# A minibinder against a DUF2268 domain-containing protein

The starting design was a 66-residue minibinder with three helices, lying mainly with its third helix against the target, a DUF2268 domain-containing protein from Bacillaceae.

Target sequence: MYKPSRKTKEIYTSLVKEDVWAKCDKFLKKYQKLWNGPDIPIYIFPFNQSNRGNDNKSGLSFADMMYLFIGDIEDEKELEALFIHEYHHVCRIHYQKKDVDNYSLLDSIIIEGLAEHSVKIHCGEKYNADWCRKYKEEELEDYWSKYLKDNLDVNKSDYVHDALLFGLGKYPDMLGYCYGFHLITKFKKQKSFPEKAYFILESEKFLV

Starting design: MYSPEGLERLARAFKKSGDPELVKKLEKLIKALAKVPPGDEDKLIGIIEQIADVLLEYIRKYRFRR

Here is the predicted structure of the unmutated complex.
């Protein structure tokens, strides 16, 4: 019984009409060259956002392949932002050669901050995820002291990792993501590296 | 667009996650995808909708959100 929902059928039809596959091939060529990244297959799926809250896109990245889930996207720059975020993950996982299942909380904070900061550089702040603007710097430093600094070594398999990264329960919403973006912003104000270097620098180097 | 070979690679990656129920769901859907008659767009879209649901559950459990 494989009958599609009406909304998913509408989204799929739009993806075909807009030739999203060709747009993503164009982005791969651009960022593969810029970042000396791997050539990879990209798998694109319709994303029915009525079943997923307010989100209209998502992604899944490995060192050697990438999956994009695409709903109602307003313009090509929004699509490029999703691509940048996920392909940055591909490049970081590829160069770090560390299994994501073994990531520390710090590793996760850094990979998310780096990816969204790259969106800012190439697409502009308008295309950053909403969580990038959620807290003031003063609030984030308080949350760092209270919740994050003593938990950086917590492994992804431990519930505390996701609780702090996503802000579950009593924790501030999207805390690890928010702090990651803030931390990369601070790091780049103090130090300047070629964009490709951020795939190789160890996560601990970003603690400033 | 949706080659069975590419999705079989993904199923092998899922096996390493240690979630046999997700792997079972995905493998069933990949087999169904391979059997979609040419031109049956509704069946194709219906299967890829369910594959997306499995992948989004995997992301929620084991990976990162954007």
């Amino acid at each position: 019984m494989y009958k599609p929902s009406r909304k998913t059928k509408e989204i799929y039809t739009s993806l075909v009409k807009e030739d999203v596959w060709a747009k993503c091939d164009k982005f791969l060529k651009k960022y593969q060259k810029l970042w000396n990244g791997p050539d990879i297959p990209i798998y694109i799926f319709p994303f029915n956002q009525s079943n997923r809250g307010n989100d209209n896109k998502s992604g899944l990245s490995f060192a050697d392949m990438m999956y994009l889930f695409i709903g109602d996207i307003e313009d090509e720059k929004e699509l490029e932002a999703l691509f940048i975020h996920e392909y940055h993950h591909v490049c970081r996982i590829h160069y770090q050669k560390k299994d994501v299942d073994n990531y520390s909380l710090l590793d996760s904070i850094i990979i998310e901050g780096l990816a969204e900061h790259s969106v800012k550089i190439h697409c502009g702040e308008k295309y950053n995820a909403d969580w990038c603007r959620k807290y003031k710097e003063e609030e984030l430093e308080d949350y760092w002291s209270k919740y994050l600094k003593d938990n950086l070594d917590v492994n992804k398999s431990d519930y505390v990792h996701d609780a702090l990264l996503f802000g579950l329960g009593k924790y501030p919403d999207m805390l690890g993501y928010c702090y990651g973006f803030h931390l990369i912003t601070k790091f780049k104000k103090q130090k300047s590296f070629p964009e490709k270097a951020y795939f190789i620098l160890e996560s601990e180097k970003f603690l400033v | 667009m949706y080659s069975p070979e590419g999705l079989e690679r993904l199923a092998r990656a899922f096996k390493k996650s240690g979630d046999p129920e997700l792997v079972k769901k995905l493998e069933k859907l990949i087999k169904a995808l391979a059997k979609v008659p040419p031109g049956d767009e509704d069946k194709l879209i219906g299967i890829i909708e369910q594959i997306a649901d499995v992948l989004l559950e995997y992301i929620r459990k084991y990976r990162f959100r954007r």

All structures and rankings here came from computation, and no affinity was measured. Target residues are labelled as such; all others belong to the binder.

Helix 3 ran from the target's N-terminal segment across a hydrophobic strand surface formed by target F45, L60 and F69. Helix 1 lay beside it, over target F62 and Y67, and the C-terminal tail reached target H85, I111 and F166.

## The chain ends and helix 1

The first variant, Y to H at position 2 with R to M at position 66, ranked lower than the start. Y2 had rested on target I44 and F45 and hydrogen-bonded to the backbone of the former; histidine only brushed target Y12. M66 lay against target H85 and E86 but lacked arginine's salt bridge to target E116. Either mutation could have been responsible.

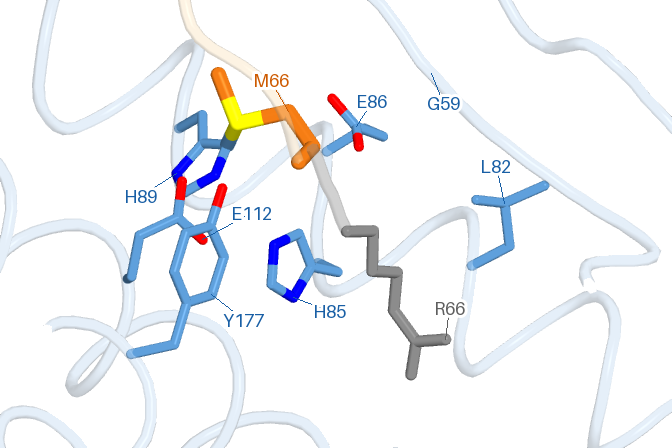
R to M at position 66, with the old side chain gray, the new one orange and target residues, including H85 and E86, blue. Here and below, any dashes link polar atoms that lie close in one sampled model; the text counts only contacts that most of the models share.

With L to M at position 10 and A to R at position 13, predicted binding was stronger, and this became the running best. The flexible methionine kept leucine's contacts with target F62 and Y67 and added target L60 and M65. Where alanine had hardly reached the surface, R13 lay on target F62 and M65 and formed a salt bridge with target D64. Together, the longer side chains probably covered the strands more fully.

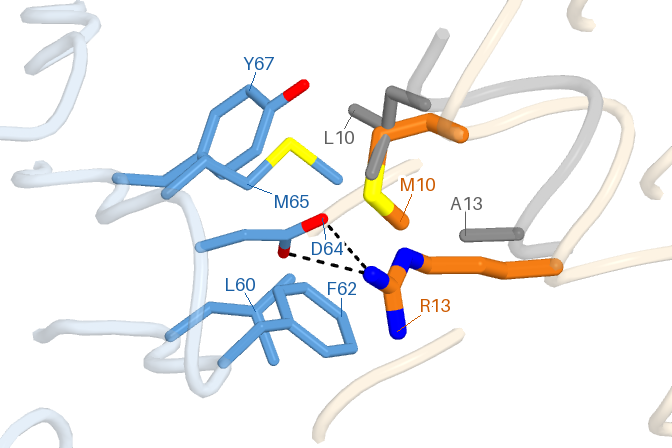
L to M at position 10 and A to R at position 13, beside target L60, F62, D64, M65 and Y67.

The next variant combined S to Y at position 17, K to E at 43, I to K at 59 and R to H at 66. It ranked higher, and all four mutations were carried into the running best. Unlike serine, Y17 reached target F62 and M65 and hydrogen-bonded to target D64. Position 43 stayed against target Y2, while K59 traded contact with target F69 for hydrogen bonds to target S58 and the backbone of target G59. H66 gave up the salt bridge to target E116, but removed a like charge near target K57 and bonded to target S58 through its own backbone. The added hydrogen bonds may have helped, though no mutation was tested alone.

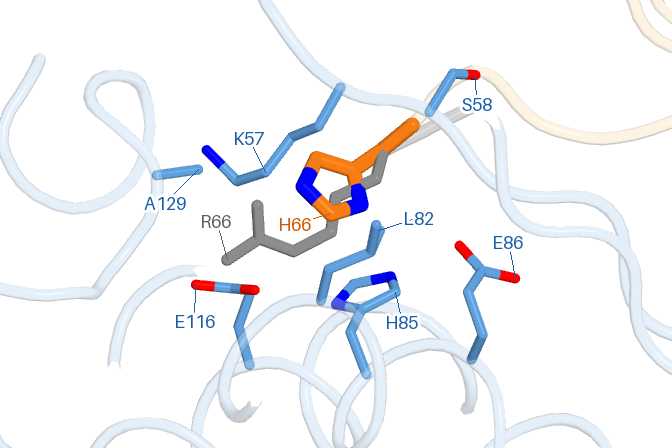
R to H at position 66, near target K57, S58, H85 and E116.

## Helix 3 and the target's N-terminal segment

Mutating M to Q at position 10, E to Q at 41, I to M at 47 and E to R at 49 gave a design that ranked far worse than the running best. E49 had hydrogen-bonded to target S5 and T8; arginine, a donor in place of an acceptor, merely rested on target T8. Q10 bonded to target Y67 but left target Y43 and F45, and M47 slipped away from target Y2. Position 41 remained peripheral, and the binder shifted on the target.

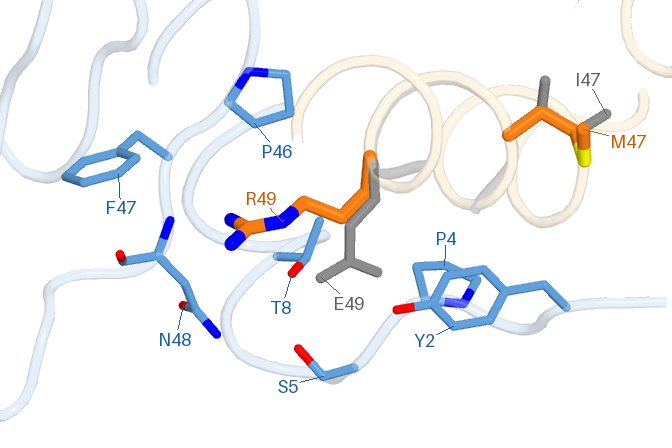
E to R at position 49 and I to M at position 47, with target Y2, S5 and T8.

A variant with E to D at position 49 and R to V at position 65 was expected to be a weaker binder. Aspartate kept the charge but lost the hydrogen bonds to target S5 and T8, plausibly because it was too short. V65 touched target I111, whereas R65 had contacted target F166 and made a backbone hydrogen bond to target Y177. The pose moved here too.

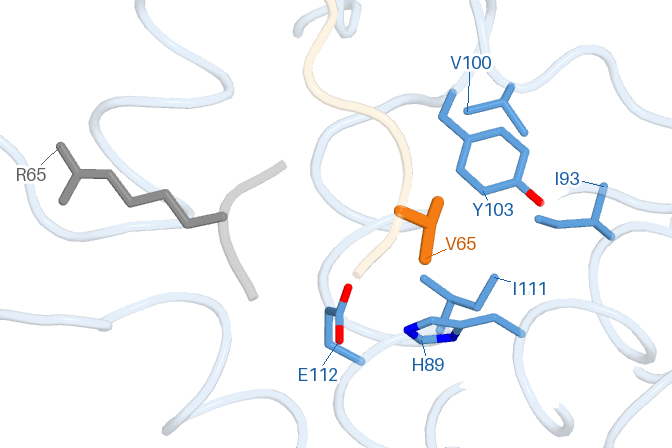
R to V at position 65 near target V100, Y103 and I111, with the old binder overlaid on the new pose.

For R to V at position 9, E to R at 41, E to T at 49 and L to N at 55, predicted binding was far weaker. Threonine also failed to reproduce glutamate's hydrogen bonds. L55 had sat among target F45, Y67 and F69, and polar asparagine touched only the last of these. New contacts from V9 to target M65 and from R41 to target Y12 apparently did not compensate.

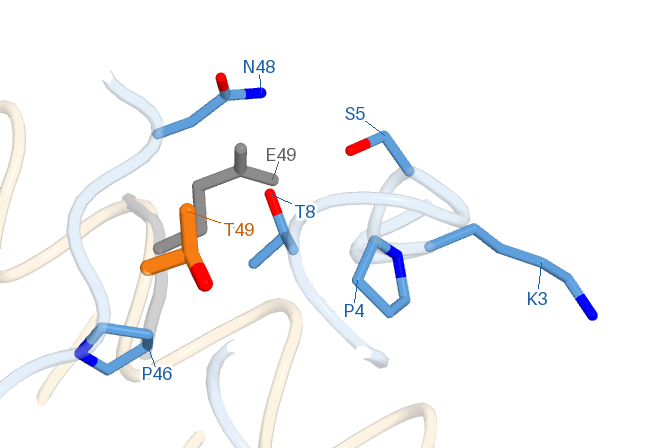
E to T at position 49, facing target P4, S5 and T8.

## The tail and its surroundings

Changing D to E at position 42, I to V at 47, F to L at 64 and H to R at 66 made the design less likely to bind, by the model. F64 had occupied a site lined by target V100, Y103, S108, I111 and E112; leucine lay on target F166 instead, and R66 found no lasting partner. E42 kept the salt bridge to target K9 and V47 stayed on target Y2, so the tail seemed the likelier cause.

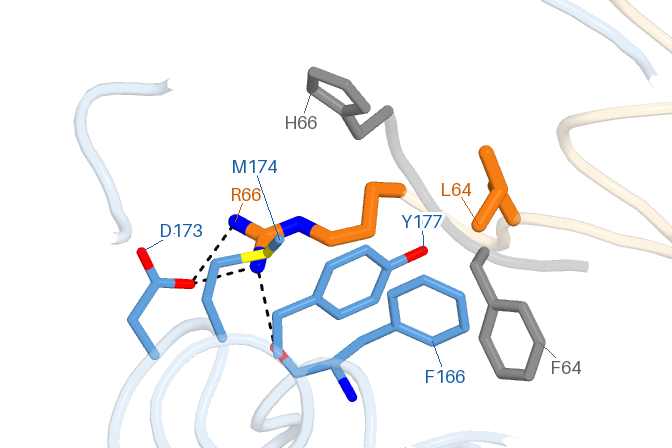
H to R at position 66 and F to L at position 64 near target F166 and Y177, with the old binder overlaid on the new pose.

A related variant, D to E at position 42, L to M at 44, F to L at 64 and H to R at 66, ranked far lower. M44 gained contact with target Y12, but L64 moved to target D162 and R66 only grazed target S157. The whole binder shifted, and M10 again lost target Y43 and F45.

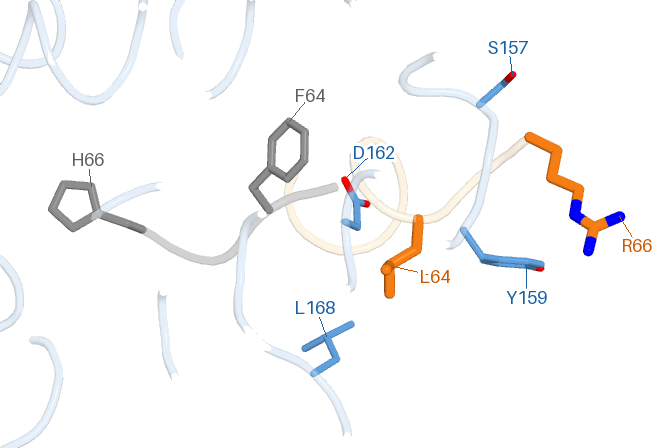
F to L at position 64 and H to R at position 66 near target S157 and D162, with the old binder overlaid on the new pose.

With S to T at position 3, D to E at 42, R to G at 63 and F to L at 64, predicted binding was about unchanged, and the running best was retained. Position 3 made no stable contact either way, and E42 lacked the salt bridge to target K9. R63 had lain across target L60, F62 and V100, with hydrogen bonds to target S61 and K156, whereas G63 and L64 only skimmed the surface. The contacts did not explain why these losses were tolerated.

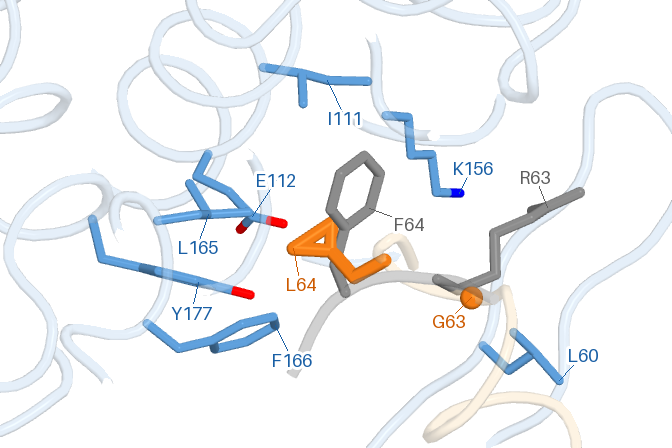
F to L at position 64 and R to G at position 63, with target L60, E112, K156 and L165.

The pairing of F to I at position 14 and R to F at position 63 ranked worse. Phenylalanine at 63 still covered target L60 and F62, but the hydrogen bonds and the contact with target V100 were gone. I14 lost the light touch that F14 had on target F62, M65 and Y67.

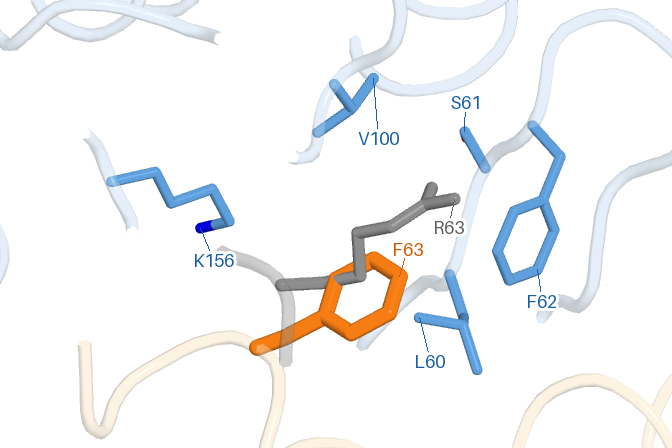
R to F at position 63, beside target L60, S61, F62, V100 and K156.

Taken on their own, D to E at position 42 and F to L at position 64 weakened predicted binding. E42 lost target K9, and L64 left the phenylalanine's site for target L60, which R63 no longer touched. The aromatic ring may have helped seat the tail, but this pair of mutations was not separated.

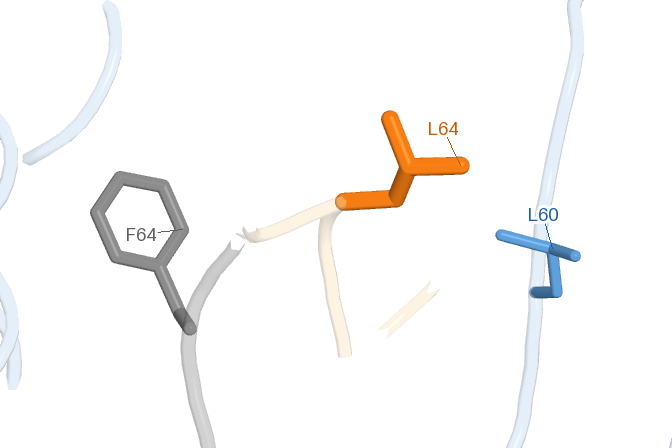
F to L at position 64 beside target L60, with the old binder overlaid on the new pose.

## Both helices over the target's strands

The variant with E to D at position 43 and L to M at position 55 was expected to be a much weaker binder. D43 hydrogen-bonded to the backbone of target Y2, and M55 met the same aromatic residues as leucine. These local contacts did not account for so large a drop, although the pose shifted and M10 came off target Y43 and F45.

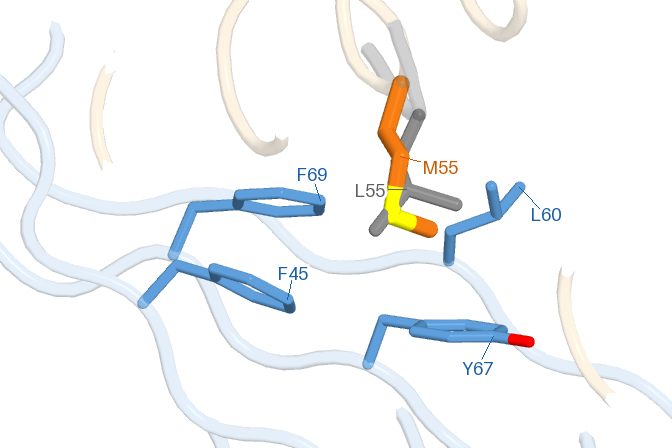
L to M at position 55, among target F45, L60, Y67 and F69.

Mutating Y to W at position 58 and R to G at position 63 left the ranking about level, and neither was carried forward. Tryptophan covered target L60 and F62 as tyrosine had. Glycine again shed arginine's contacts with no evident net cost, suggesting that they were dispensable.

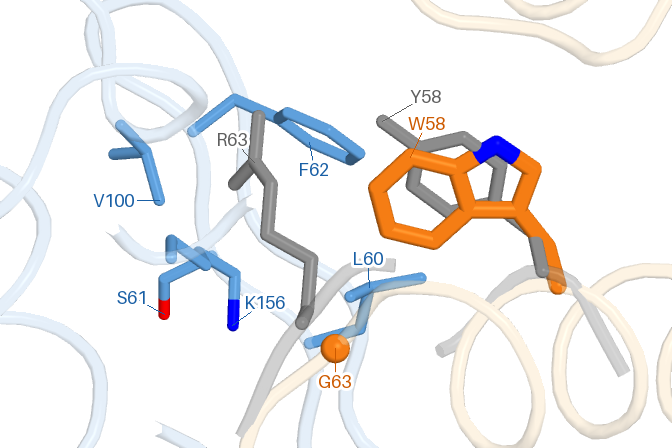
R to G at position 63 and Y to W at position 58, with target L60, S61, F62 and K156.

A design with M to V at position 10, I to S at 45, L to R at 55 and R to D at 63 was far less likely to bind, by the model. It could not be placed reliably on the target, so its contacts were unknown. Plausibly, serine was too small to replace I45 against target P4, T8, K9 and Y12, and a charge at 55 suited the aromatic surface poorly.

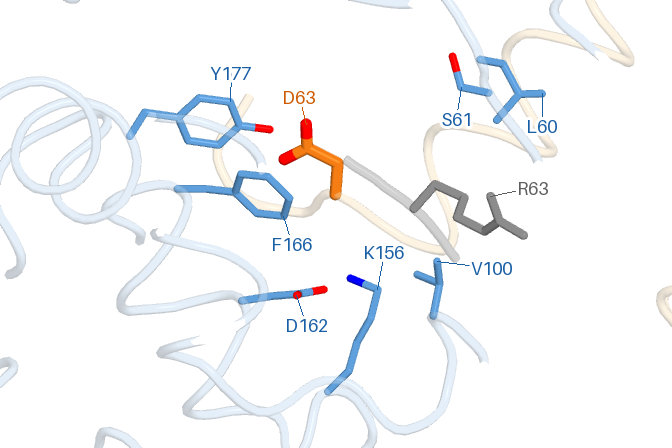
R to D at position 63 near target L60, S61 and K156, with the variant overlaid on the earlier design's pose.

Replacing R with M at position 9 and F with M at position 14 gave a variant that ranked lower. M9 gained target M65, but M14 had no settled contact. Other contacts rearranged, with Y2 leaving target Y12 and W21, and no single cause stood out.

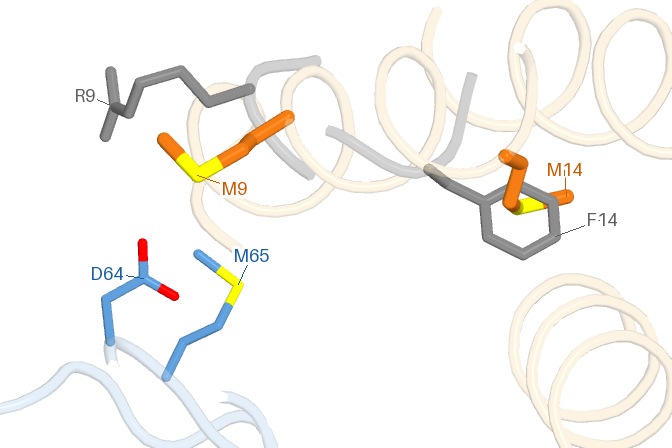
R to M at position 9 and F to M at position 14 near target D64 and M65, with the old binder overlaid on the new pose.

## The interface as a whole

The overall best was the third variant, which ranked far higher than the start and carried M10, R13, Y17, E43, K59 and H66.

Final design: MYSPEGLERMARRFKKYGDPELVKKLEKLIKALAKVPPGDEDELIGIIEQIADVLLEYKRKYRFRH

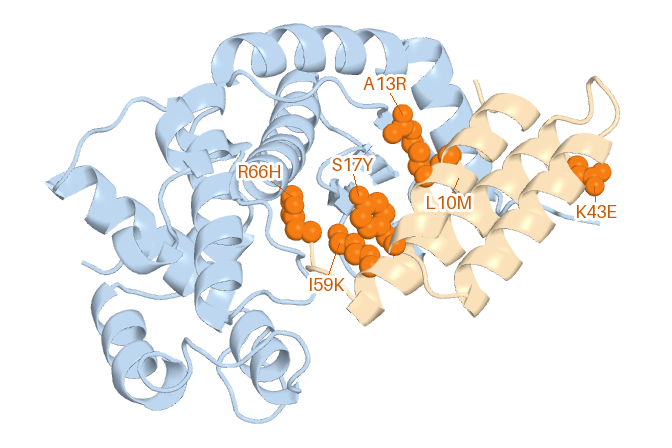
The final complex, with the target pale blue, the binder pale orange and side chains that differ from the start as orange spheres.

The predictions favored hydrophobic cover for the target's strands, supplied by M10, I48, A52, L55, L56 and an aromatic residue at 58. Around that core they favored, as a group, long side chains with polar ends: R13 and Y17 near target D64 and M65, and K59 near target S58. At the target's N-terminal segment, the best design used hydrophobic I45, D42 opposite target K9, and glutamate at 49, the only residue tried there that hydrogen-bonded to target S5 and T8. In the tail, phenylalanine at 64 filled a site that leucine never occupied as fully, although one leucine variant held its rank; position 63 tolerated glycine.

The predictions argued against replacing E49, L55 or F14, even conservatively, and against a polar or shorter residue at 10. Since every variant carried several mutations, these preferences for individual positions remain inferences.